The binder covers a largely helical surface of a cAMP-binding protein from Undibacterium. Leucines, valines and alanines make much of this surface nonpolar, with polar and charged residues around its edges. The binder is a 64-residue miniprotein that meets it with two helices. All structures and binding effects described here are computed, not measured.

Target sequence: MSKFPFFKPHFSLRYEQLRSVMLFETLNKREFSTIDAMLHERDYVKDELIFDVGEDSQAIYIVLSGAVSVSRRSSGVEEEIVRFQPGGFFGELALLDNAPRSAVARAAEDCKLVVMFRADLAALAETHVVLSNKVLLQMARHLAHIVRQTAMRTGTTLHL

Starting binder sequence: MSSKDKEANRLLLDMIQVAVDYVREKERAERSGDEDSEEVKEALNKLYYRMRELMEEYYRVESQ

Co-folded model of the target and the binder:
Amino acid sequence: MSKFPFFKPHFSLRYEQLRSVMLFETLNKREFSTIDAMLHERDYVKDELIFDVGEDSQAIYIVLSGAVSVSRRSSGVEEEIVRFQPGGFFGELALLDNAPRSAVARAAEDCKLVVMFRADLAALAETHVVLSNKVLLQMARHLAHIVRQTAMRTGTTLHL
Amino acid sequence: MSSKDKEANRLLLDMIQVAVDYVREKERAERSGDEDSEEVKEALNKLYYRMRELMEEYYRVESQ
């Protein structure tokens, strides 16, 4: 038997999982390789705290496997507001305006995440501006969607 | 690296910041119980229209 896999090219599991993430879906292979080099893997067990309200955090989290629960903490009670599956990401609001975390993130099951730090994203804008613009456009679309959904929940005078 | 690409980058960052300001003002108003006040509604409308202006300018720059 050959010393190399003889049926197909080697692909990292991380590449296959990440290429479909909304933030990265418009990147070519070279651009993805640049982003991938700055990502950091983190493992969490079920119920482990990822970050809490008020923490200084400078990173976006992307779910590779498992699930993450994001909750509002009120009077010591965590109320889940959204759950992220593989390909989902969270933590972006604090990253963009340098403010403390506004929610609790906790592993809903054993999970593997990748972490993209604010400093690396800022460096990307200086060194790979086209790549940075592709990621930022997807983030802007994501946030615009959130704004529209938030406005529609009030069901009042704000129309698209 | 072209000046068009740097301008697009700046517009996207501005748009993202305005969207964050919108979400934060909404969250603040919910905590304070004043989300139905006319002052809050006007502030949110200004942010929403600013976001739309930045989106339009971004697409204009990209179409050059």

Mutations are made in the binder, and each round is compared with the working design, the best found up to that point. Every residue named with a number above 64 belongs to the target.

## Round 1: positions 12 and 19

With lysine in place of Leu12 and leucine in place of Ala19, predicted affinity falls far below that of the starting design. In the first helix, Leu12 rests against the target's Asn133, Leu136 and Leu137, and Ala19 against Leu143. The variant has no reliable bound pose. Burying a charge among leucines is a plausible cause, though the larger residue at 19 may contribute.

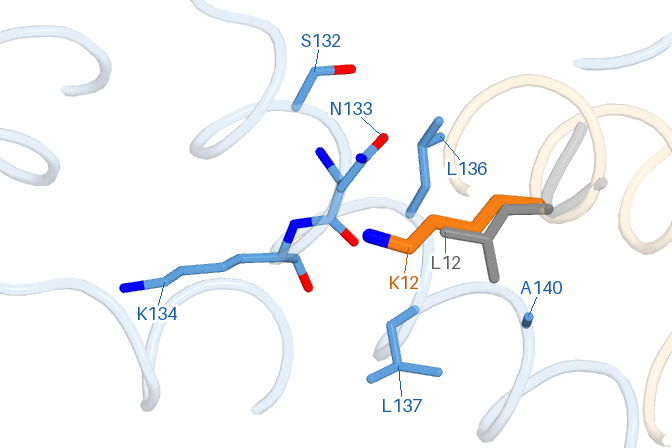
Lysine in place of Leu12, overlaid on the earlier pose near Asn133, Leu136 and Leu137, with the old side chain gray, the new one orange and target residues blue. Only one of the repeated predictions is pictured each time, with dashes for its possible hydrogen bonds; the text counts only contacts that most of the models share.

## Round 2: positions 16 and 24

Phenylalanine in place of Ile16, with histidine in place of Arg24, is a major setback for predicted binding. Ile16 sits amid the target's Leu96, Leu136, Met139, Ala140 and Leu143, while Arg24 forms a salt bridge with Asp97. The variant cannot be placed with confidence. A rigid ring may not fit the isoleucine's space, and mostly neutral histidine is a poor salt-bridge partner, but the effects cannot be separated.

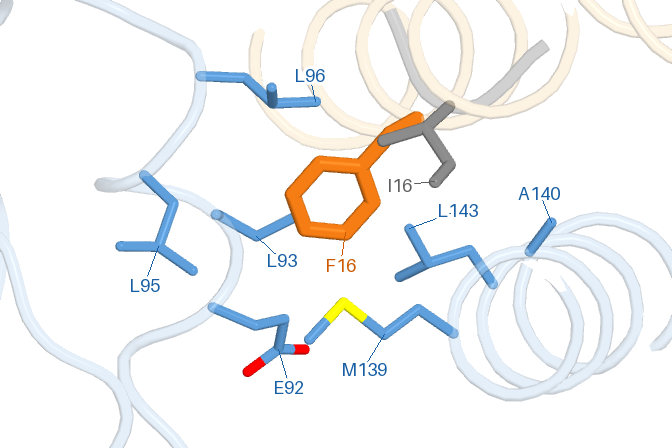
Phenylalanine in place of Ile16, near the target's Leu96, Met139, Ala140 and Leu143.

## Round 3: position 48

Asparagine in place of Tyr48 greatly weakens predicted affinity. The tyrosine, on the second helix, lies against the target's Leu158 and Leu160, and replacing it is enough to leave the pose uncertain. A short polar amide probably cannot supply the broad surface that the ring offers these leucines.

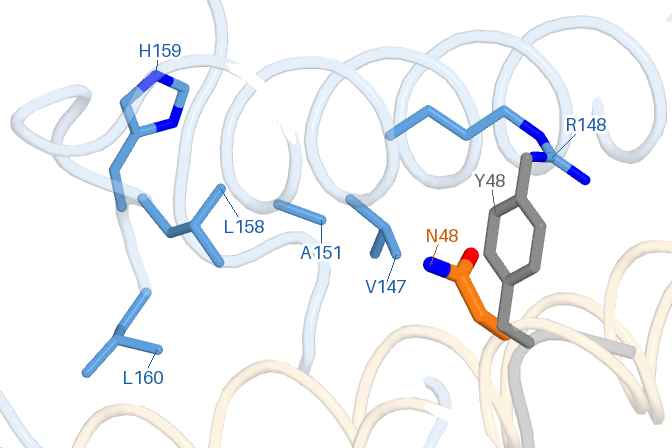
Asparagine in place of Tyr48, near the target's Leu158 and Leu160.

## Round 4: positions 9, 12, 19 and 20

This round sets serine in place of Asn9, methionine in place of Leu12, arginine in place of Ala19 and threonine in place of Val20; the predicted advantage goes heavily to the working design. Asn9 hydrogen-bonds to the target's Ser132 and Asn133, and Val20 touches Leu93, Leu96 and Asp97. No dependable pose emerges. Added charge beside Leu143 and added polarity beside Leu96 are both suspects, but neither is tested alone.

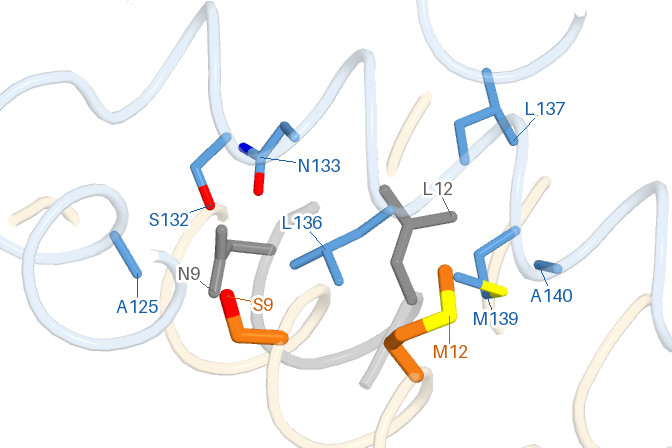
Methionine in place of Leu12 and serine in place of Asn9, near the target's Ser132, Asn133, Leu136 and Leu137.

## Round 5: positions 12 and 24 to 26

With alanine in place of Leu12, lysine in place of Arg24, valine in place of Glu25 and alanine in place of Lys26, modelled binding appears sharply diminished. The alanines trim side chains that reach the target's Leu136 and Leu137 at one end of the helix, and Thr150 and Thr154 at the other. Glu25 has no stable contact to lose. The pose becomes uncertain, possibly through lost packing.

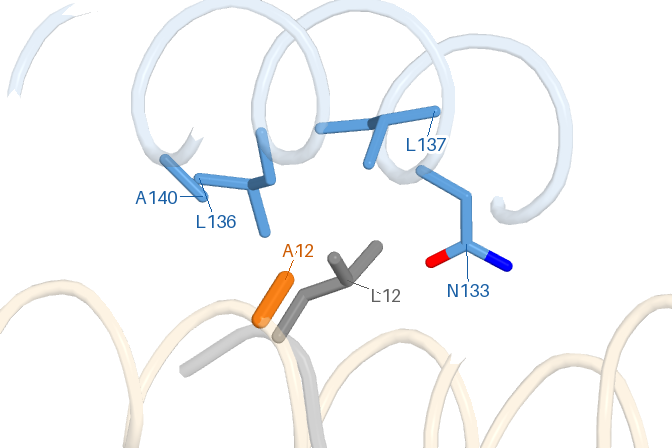
Alanine in place of Leu12, near the target's Asn133, Leu136 and Leu137.

## Round 6: position 8

According to the prediction, the variant with serine in place of Ala8 binds worse than the working design. Either residue only grazes the target's Asn133. Elsewhere, Met15 loses contact with Ala140 and Tyr22 gains Thr150. The local contacts do not explain the decline, though serine's lower helix propensity might.

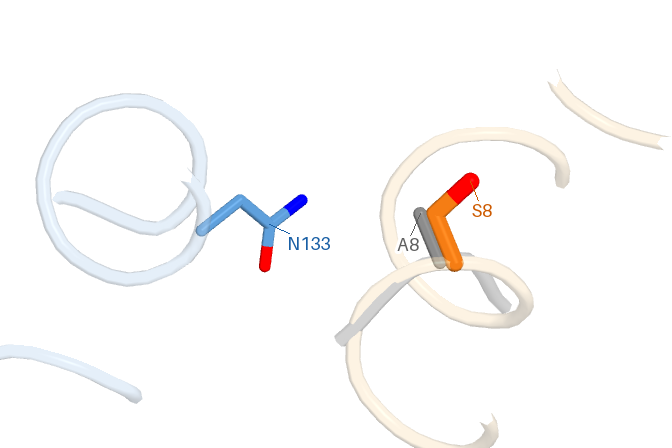
Serine in place of Ala8, beside the target's Asn133.

## Round 7: position 22

Glycine in place of Tyr22 lowers predicted affinity. The ring lies on the target's Val147, which glycine scarcely reaches. Binder residues Val23 and Leu44 pick up contacts, but Asp5 loses its hydrogen bond to Asn133, and Asn9 its bond to Ser132. Removing the ring and loosening the helix may shift the binder along its length.

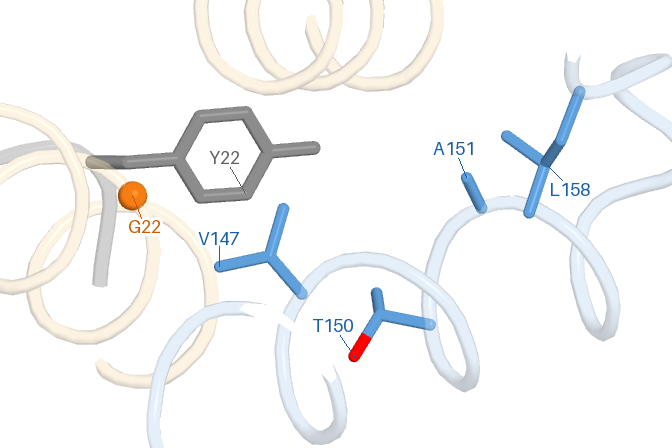
Glycine in place of Tyr22, near the target's Val147 and Thr150.

## Round 8: position 9

Glutamine in place of Asn9 is a large improvement for predicted binding. Asparagine touches the target's Val129 and hydrogen-bonds to Ser132 and Asn133; glutamine bonds instead to the backbone of Ala125, and Asp5 slips off Val129. The extra methylene probably lets the same amide reach a better-placed partner. This variant becomes the working design.

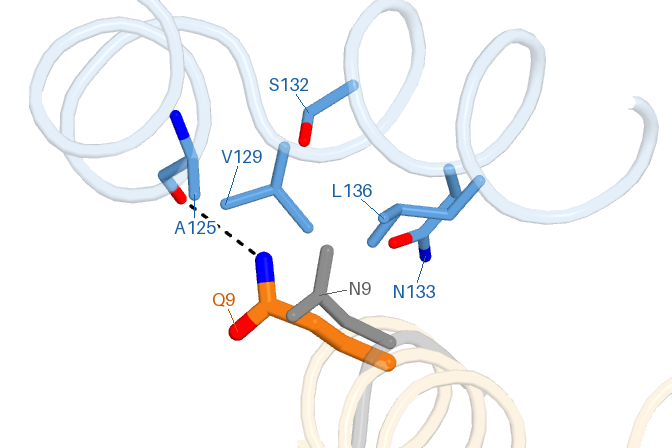
Glutamine in place of Asn9, near the target's Ala125, Ser132 and Asn133.

## Round 9: positions 19 and 20

Serine in place of Ala19, together with isoleucine in place of Val20, improves predicted affinity. Serine stays against the target's Leu143. Where valine touches Leu96 and Asp97, isoleucine meets Glu92, Leu93, Leu96 and Leu143. Gln17 gains Leu96 and Asp5 regains Val129, although the Arg24 salt bridge and the contact of Tyr48 with Leu158 disappear. Fuller nonpolar packing at 20 is a likely but unisolated cause. Both mutations are kept.

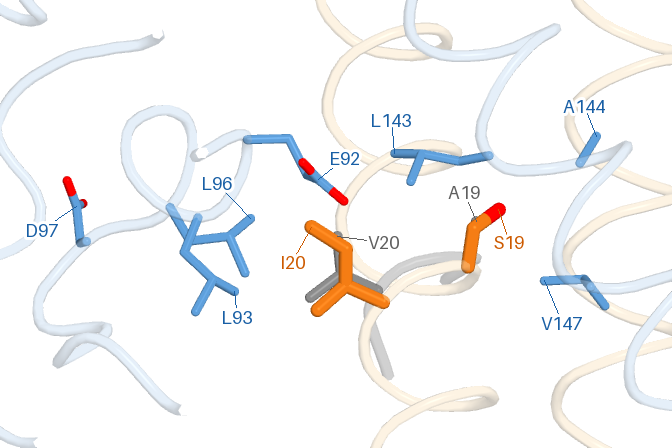
Isoleucine in place of Val20 and serine in place of Ala19, near the target's Glu92, Leu93, Leu96 and Leu143.

## Round 10: position 12

Against alanine in place of Leu12, the working design holds a wide predicted advantage. Shortening this side chain alone leaves no trustworthy pose. A methyl group presumably cannot cover the target's Leu136 and Leu137, which may also help explain round 5.

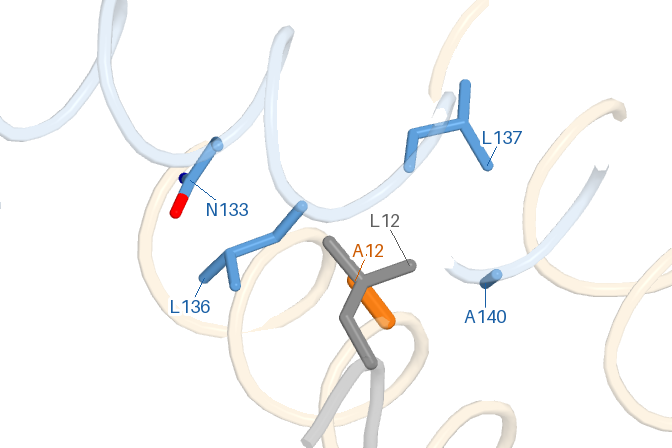
Alanine in place of Leu12, beside the target's Leu136, Leu137 and Ala140.

## Round 11: position 41

In the presence of arginine in place of Lys41, modelled binding appears essentially unaffected. Neither side chain makes lasting contact with the target, and the charge is conserved. The working design keeps lysine.

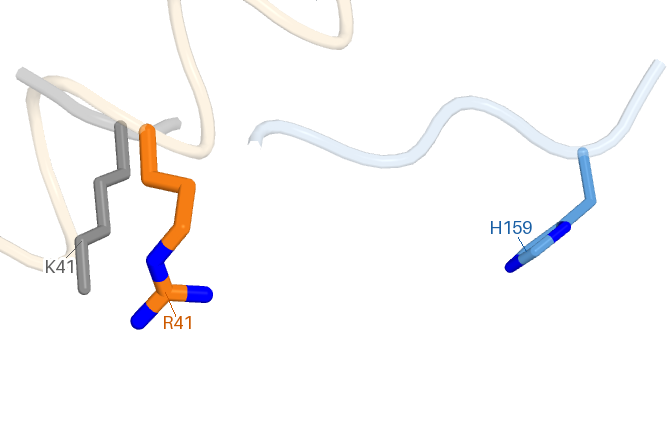
Arginine in place of Lys41, shown with the target's His159.

## Round 12: position 45

The variant with tyrosine in place of Asn45 is predicted to bind about as well as the working design. Asparagine touches His159 near the target's chain end, whereas tyrosine merely brushes Leu158. The ring seems to find little surface to cover, and it is not retained.

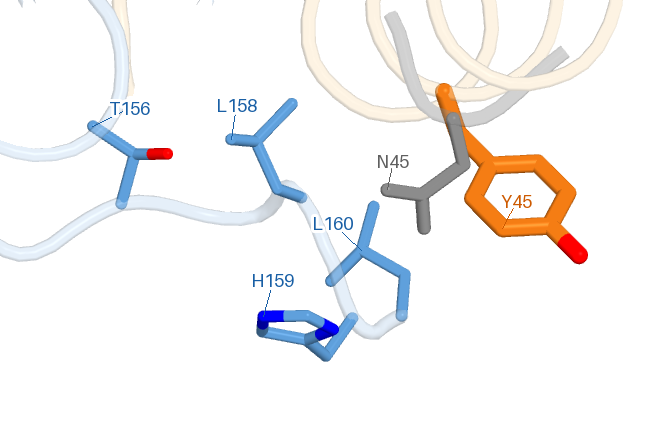
Tyrosine in place of Asn45, near the target's Leu158 and His159.

## Round 13: positions 5, 23, 48 and 58

With phenylalanine in place of Asp5, leucine in place of Val23, aspartate in place of Tyr48 and glutamine in place of Tyr58, predicted affinity drops steeply. Phe5 adds the target's Val130, Leu23 settles on Ile146, Val147 and Thr150, and Gln58 keeps Leu137. Asp48, however, gives up the tyrosine's contacts with Val147, Arg148, Thr157 and Leu160, and nearby Met51 leaves Ala144 and Val147. Round 3 suggests that losing the ring at 48 is the main cost.

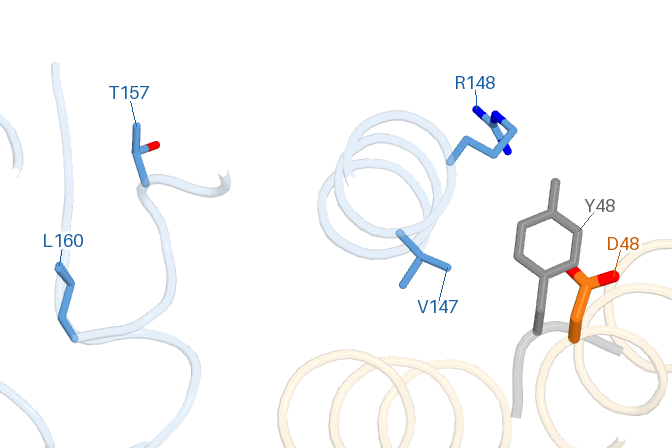
Aspartate in place of Tyr48, near the target's Val147, Arg148, Thr157 and Leu160.

## Round 14: positions 5, 12, 16 and 45

Introducing threonine in place of Asp5, arginine in place of Leu12, phenylalanine in place of Ile16 and histidine in place of Asn45 is a severe setback for predicted binding. The pose is unresolved. Charge at 12 and bulk at 16 both disturb neighbors of the target's Leu136, echoing rounds 1 and 2, though neither is isolated.

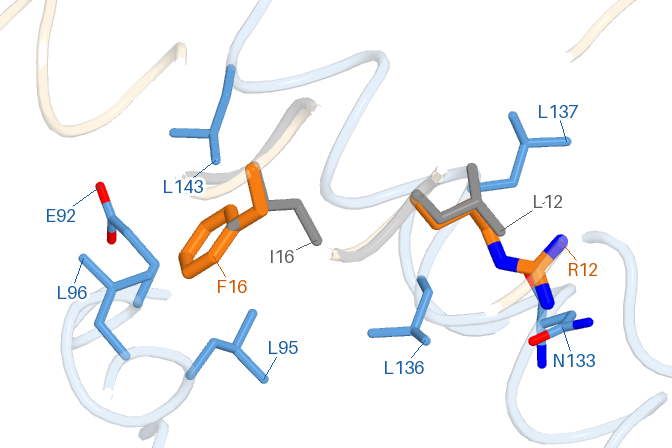
Phenylalanine in place of Ile16 and arginine in place of Leu12, overlaid on the earlier pose near the target's Leu95, Leu136, Leu137 and Leu143.

## Round 15: positions 5 and 12

Glutamate in place of Asp5, with valine in place of Leu12, greatly weakens predicted affinity. Asp5 touches the target's Val129 and shares a backbone hydrogen bond with Asn133. Both mutations preserve chemical character, yet no convincing pose remains. Valine is shorter and branches nearer the backbone than leucine, so shape may matter at 12, although glutamate could share responsibility.

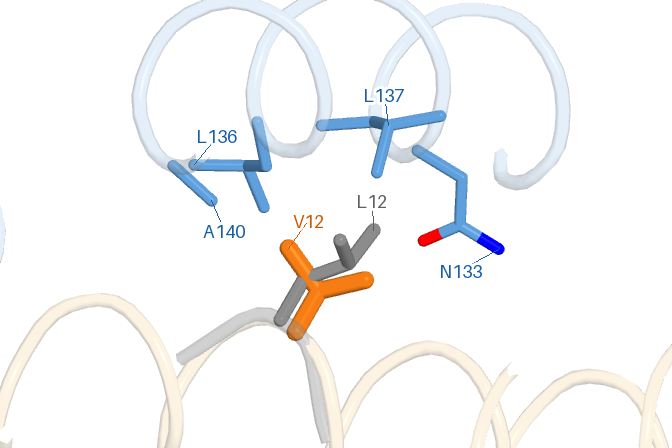
Valine in place of Leu12, near the target's Asn133, Leu136 and Leu137.

## Round 16: positions 1, 12, 20 and 51

This variant carries phenylalanine in place of Met1, glutamate in place of Leu12, valine in place of Ile20 and tyrosine in place of Met51; the prediction strongly favors the working design. Met1 normally touches the target's Val129, and Met51 touches Ala144 and Val147. The variant cannot be positioned reliably. A carboxylate against Leu136 and Leu137 is a likely liability, and valine gives up the added reach at 20.

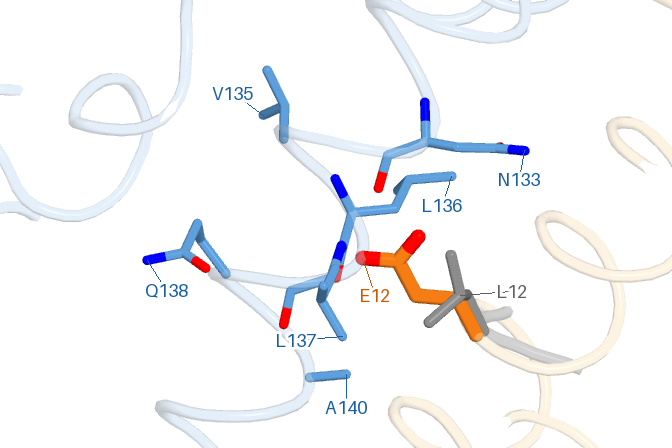
Glutamate in place of Leu12, overlaid on the earlier pose near the target's Asn133, Leu136 and Leu137.

## Round 17: position 9

With phenylalanine in place of Gln9, modelled binding appears greatly diminished. The ring cannot reproduce the hydrogen bond to the backbone of the target's Ala125, and no clear pose is found. Alongside round 8, this suggests a site that prefers a slender, long-reaching polar group.

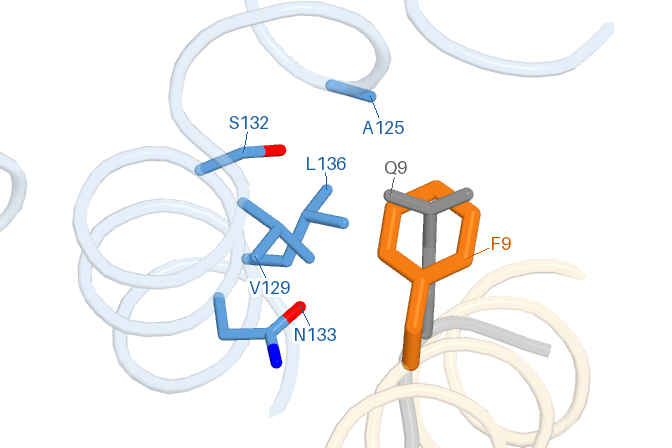
Phenylalanine in place of Gln9, near the target's Ala125, Ser132 and Asn133.

## Round 18: positions 13, 23, 27 and 55

With phenylalanine in place of Leu13, leucine in place of Val23, aspartate in place of Glu27 and glutamate in place of Met55, the variant is predicted to bind better than the working design. Phe13 keeps contact with the target's Leu136, and Leu23 packs against Ile146 and Val147, which valine only skims. Asp27 forms a salt bridge with Arg72, where glutamate has no regular partner. Glu55 trades methionine's faint contact with Ala144 for a salt bridge with Arg148. Gln9 also gains hydrogen bonds to Ser132 and Asn133. Packing and charge pairing may both help, and all four mutations are carried forward.

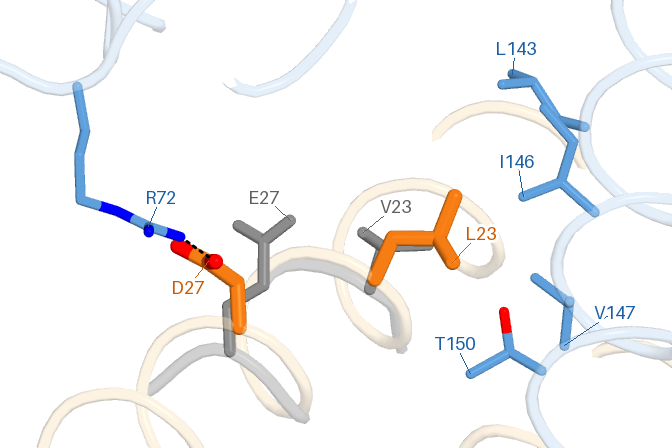
Leucine in place of Val23 and aspartate in place of Glu27, near the target's Arg72, Ile146 and Val147.

## Round 19: position 26

Arginine in place of Lys26 leaves predicted affinity about level with the working design. Lysine touches the target's Thr150; arginine adds a hydrogen bond to that residue's backbone and contact with Thr154. The added contacts bring no evident benefit, and lysine stays.

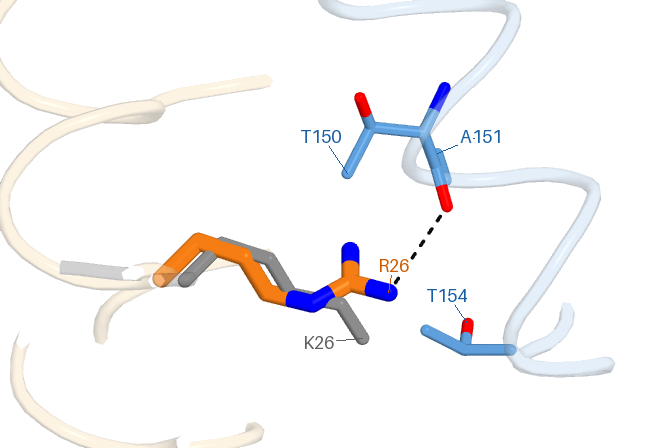
Arginine in place of Lys26, near the target's Thr150 and Thr154.

## The resulting design

The best design overall comes from round 18 and combines Gln9, Phe13, Ser19, Ile20, Leu23, Asp27 and Glu55. It has a confidently modelled interface and is predicted to bind far better than the starting design.

Final binder sequence: MSSKDKEAQRLLFDMIQVSIDYLREKDRAERSGDEDSEEVKEALNKLYYRMRELEEEYYRVESQ

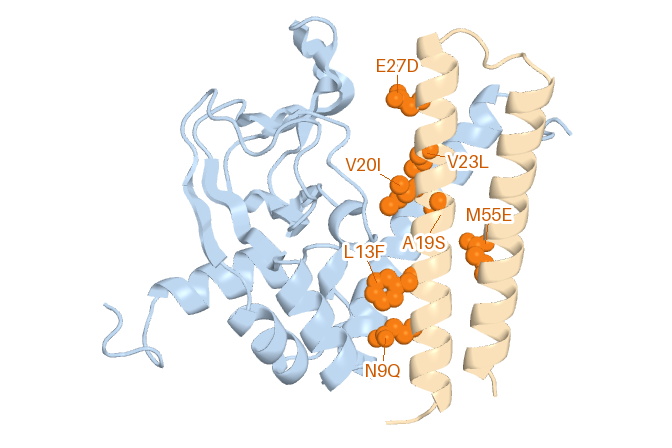
The final complex, with the target pale blue, the binder pale orange and side chains that differ from the start as orange spheres.

## What this target wants

The predictions favor a nonpolar stripe along the first helix: leucine at 12 against the target's Leu136 and Leu137, isoleucine at 16 and 20 around Leu143, and tyrosine at 22 and leucine at 23 over Val147. On the second helix, they favor tyrosine at 48 against Val147, Arg148 and Leu158, with Met51 alongside. The evidence for positions 12, 22 and 48 includes single mutations, while that for 16, 20 and 23 comes from combinations.

At the edges, the predictions favor glutamine at 9, reaching the backbone of Ala125. Acidic residues at 27 and 55, facing Arg72 and Arg148, are supported as part of a group. The binder's Arg31 and Arg52 remain close to those same target arginines, a possible repulsion that is untested.

The predictions disfavor shortening Leu12, placing small polar residues at 48, or putting phenylalanine at 9, and more mildly glycine at 22 or serine at 8. Charge at 12 and a ring at 16 also look best avoided, though they appear only alongside other mutations.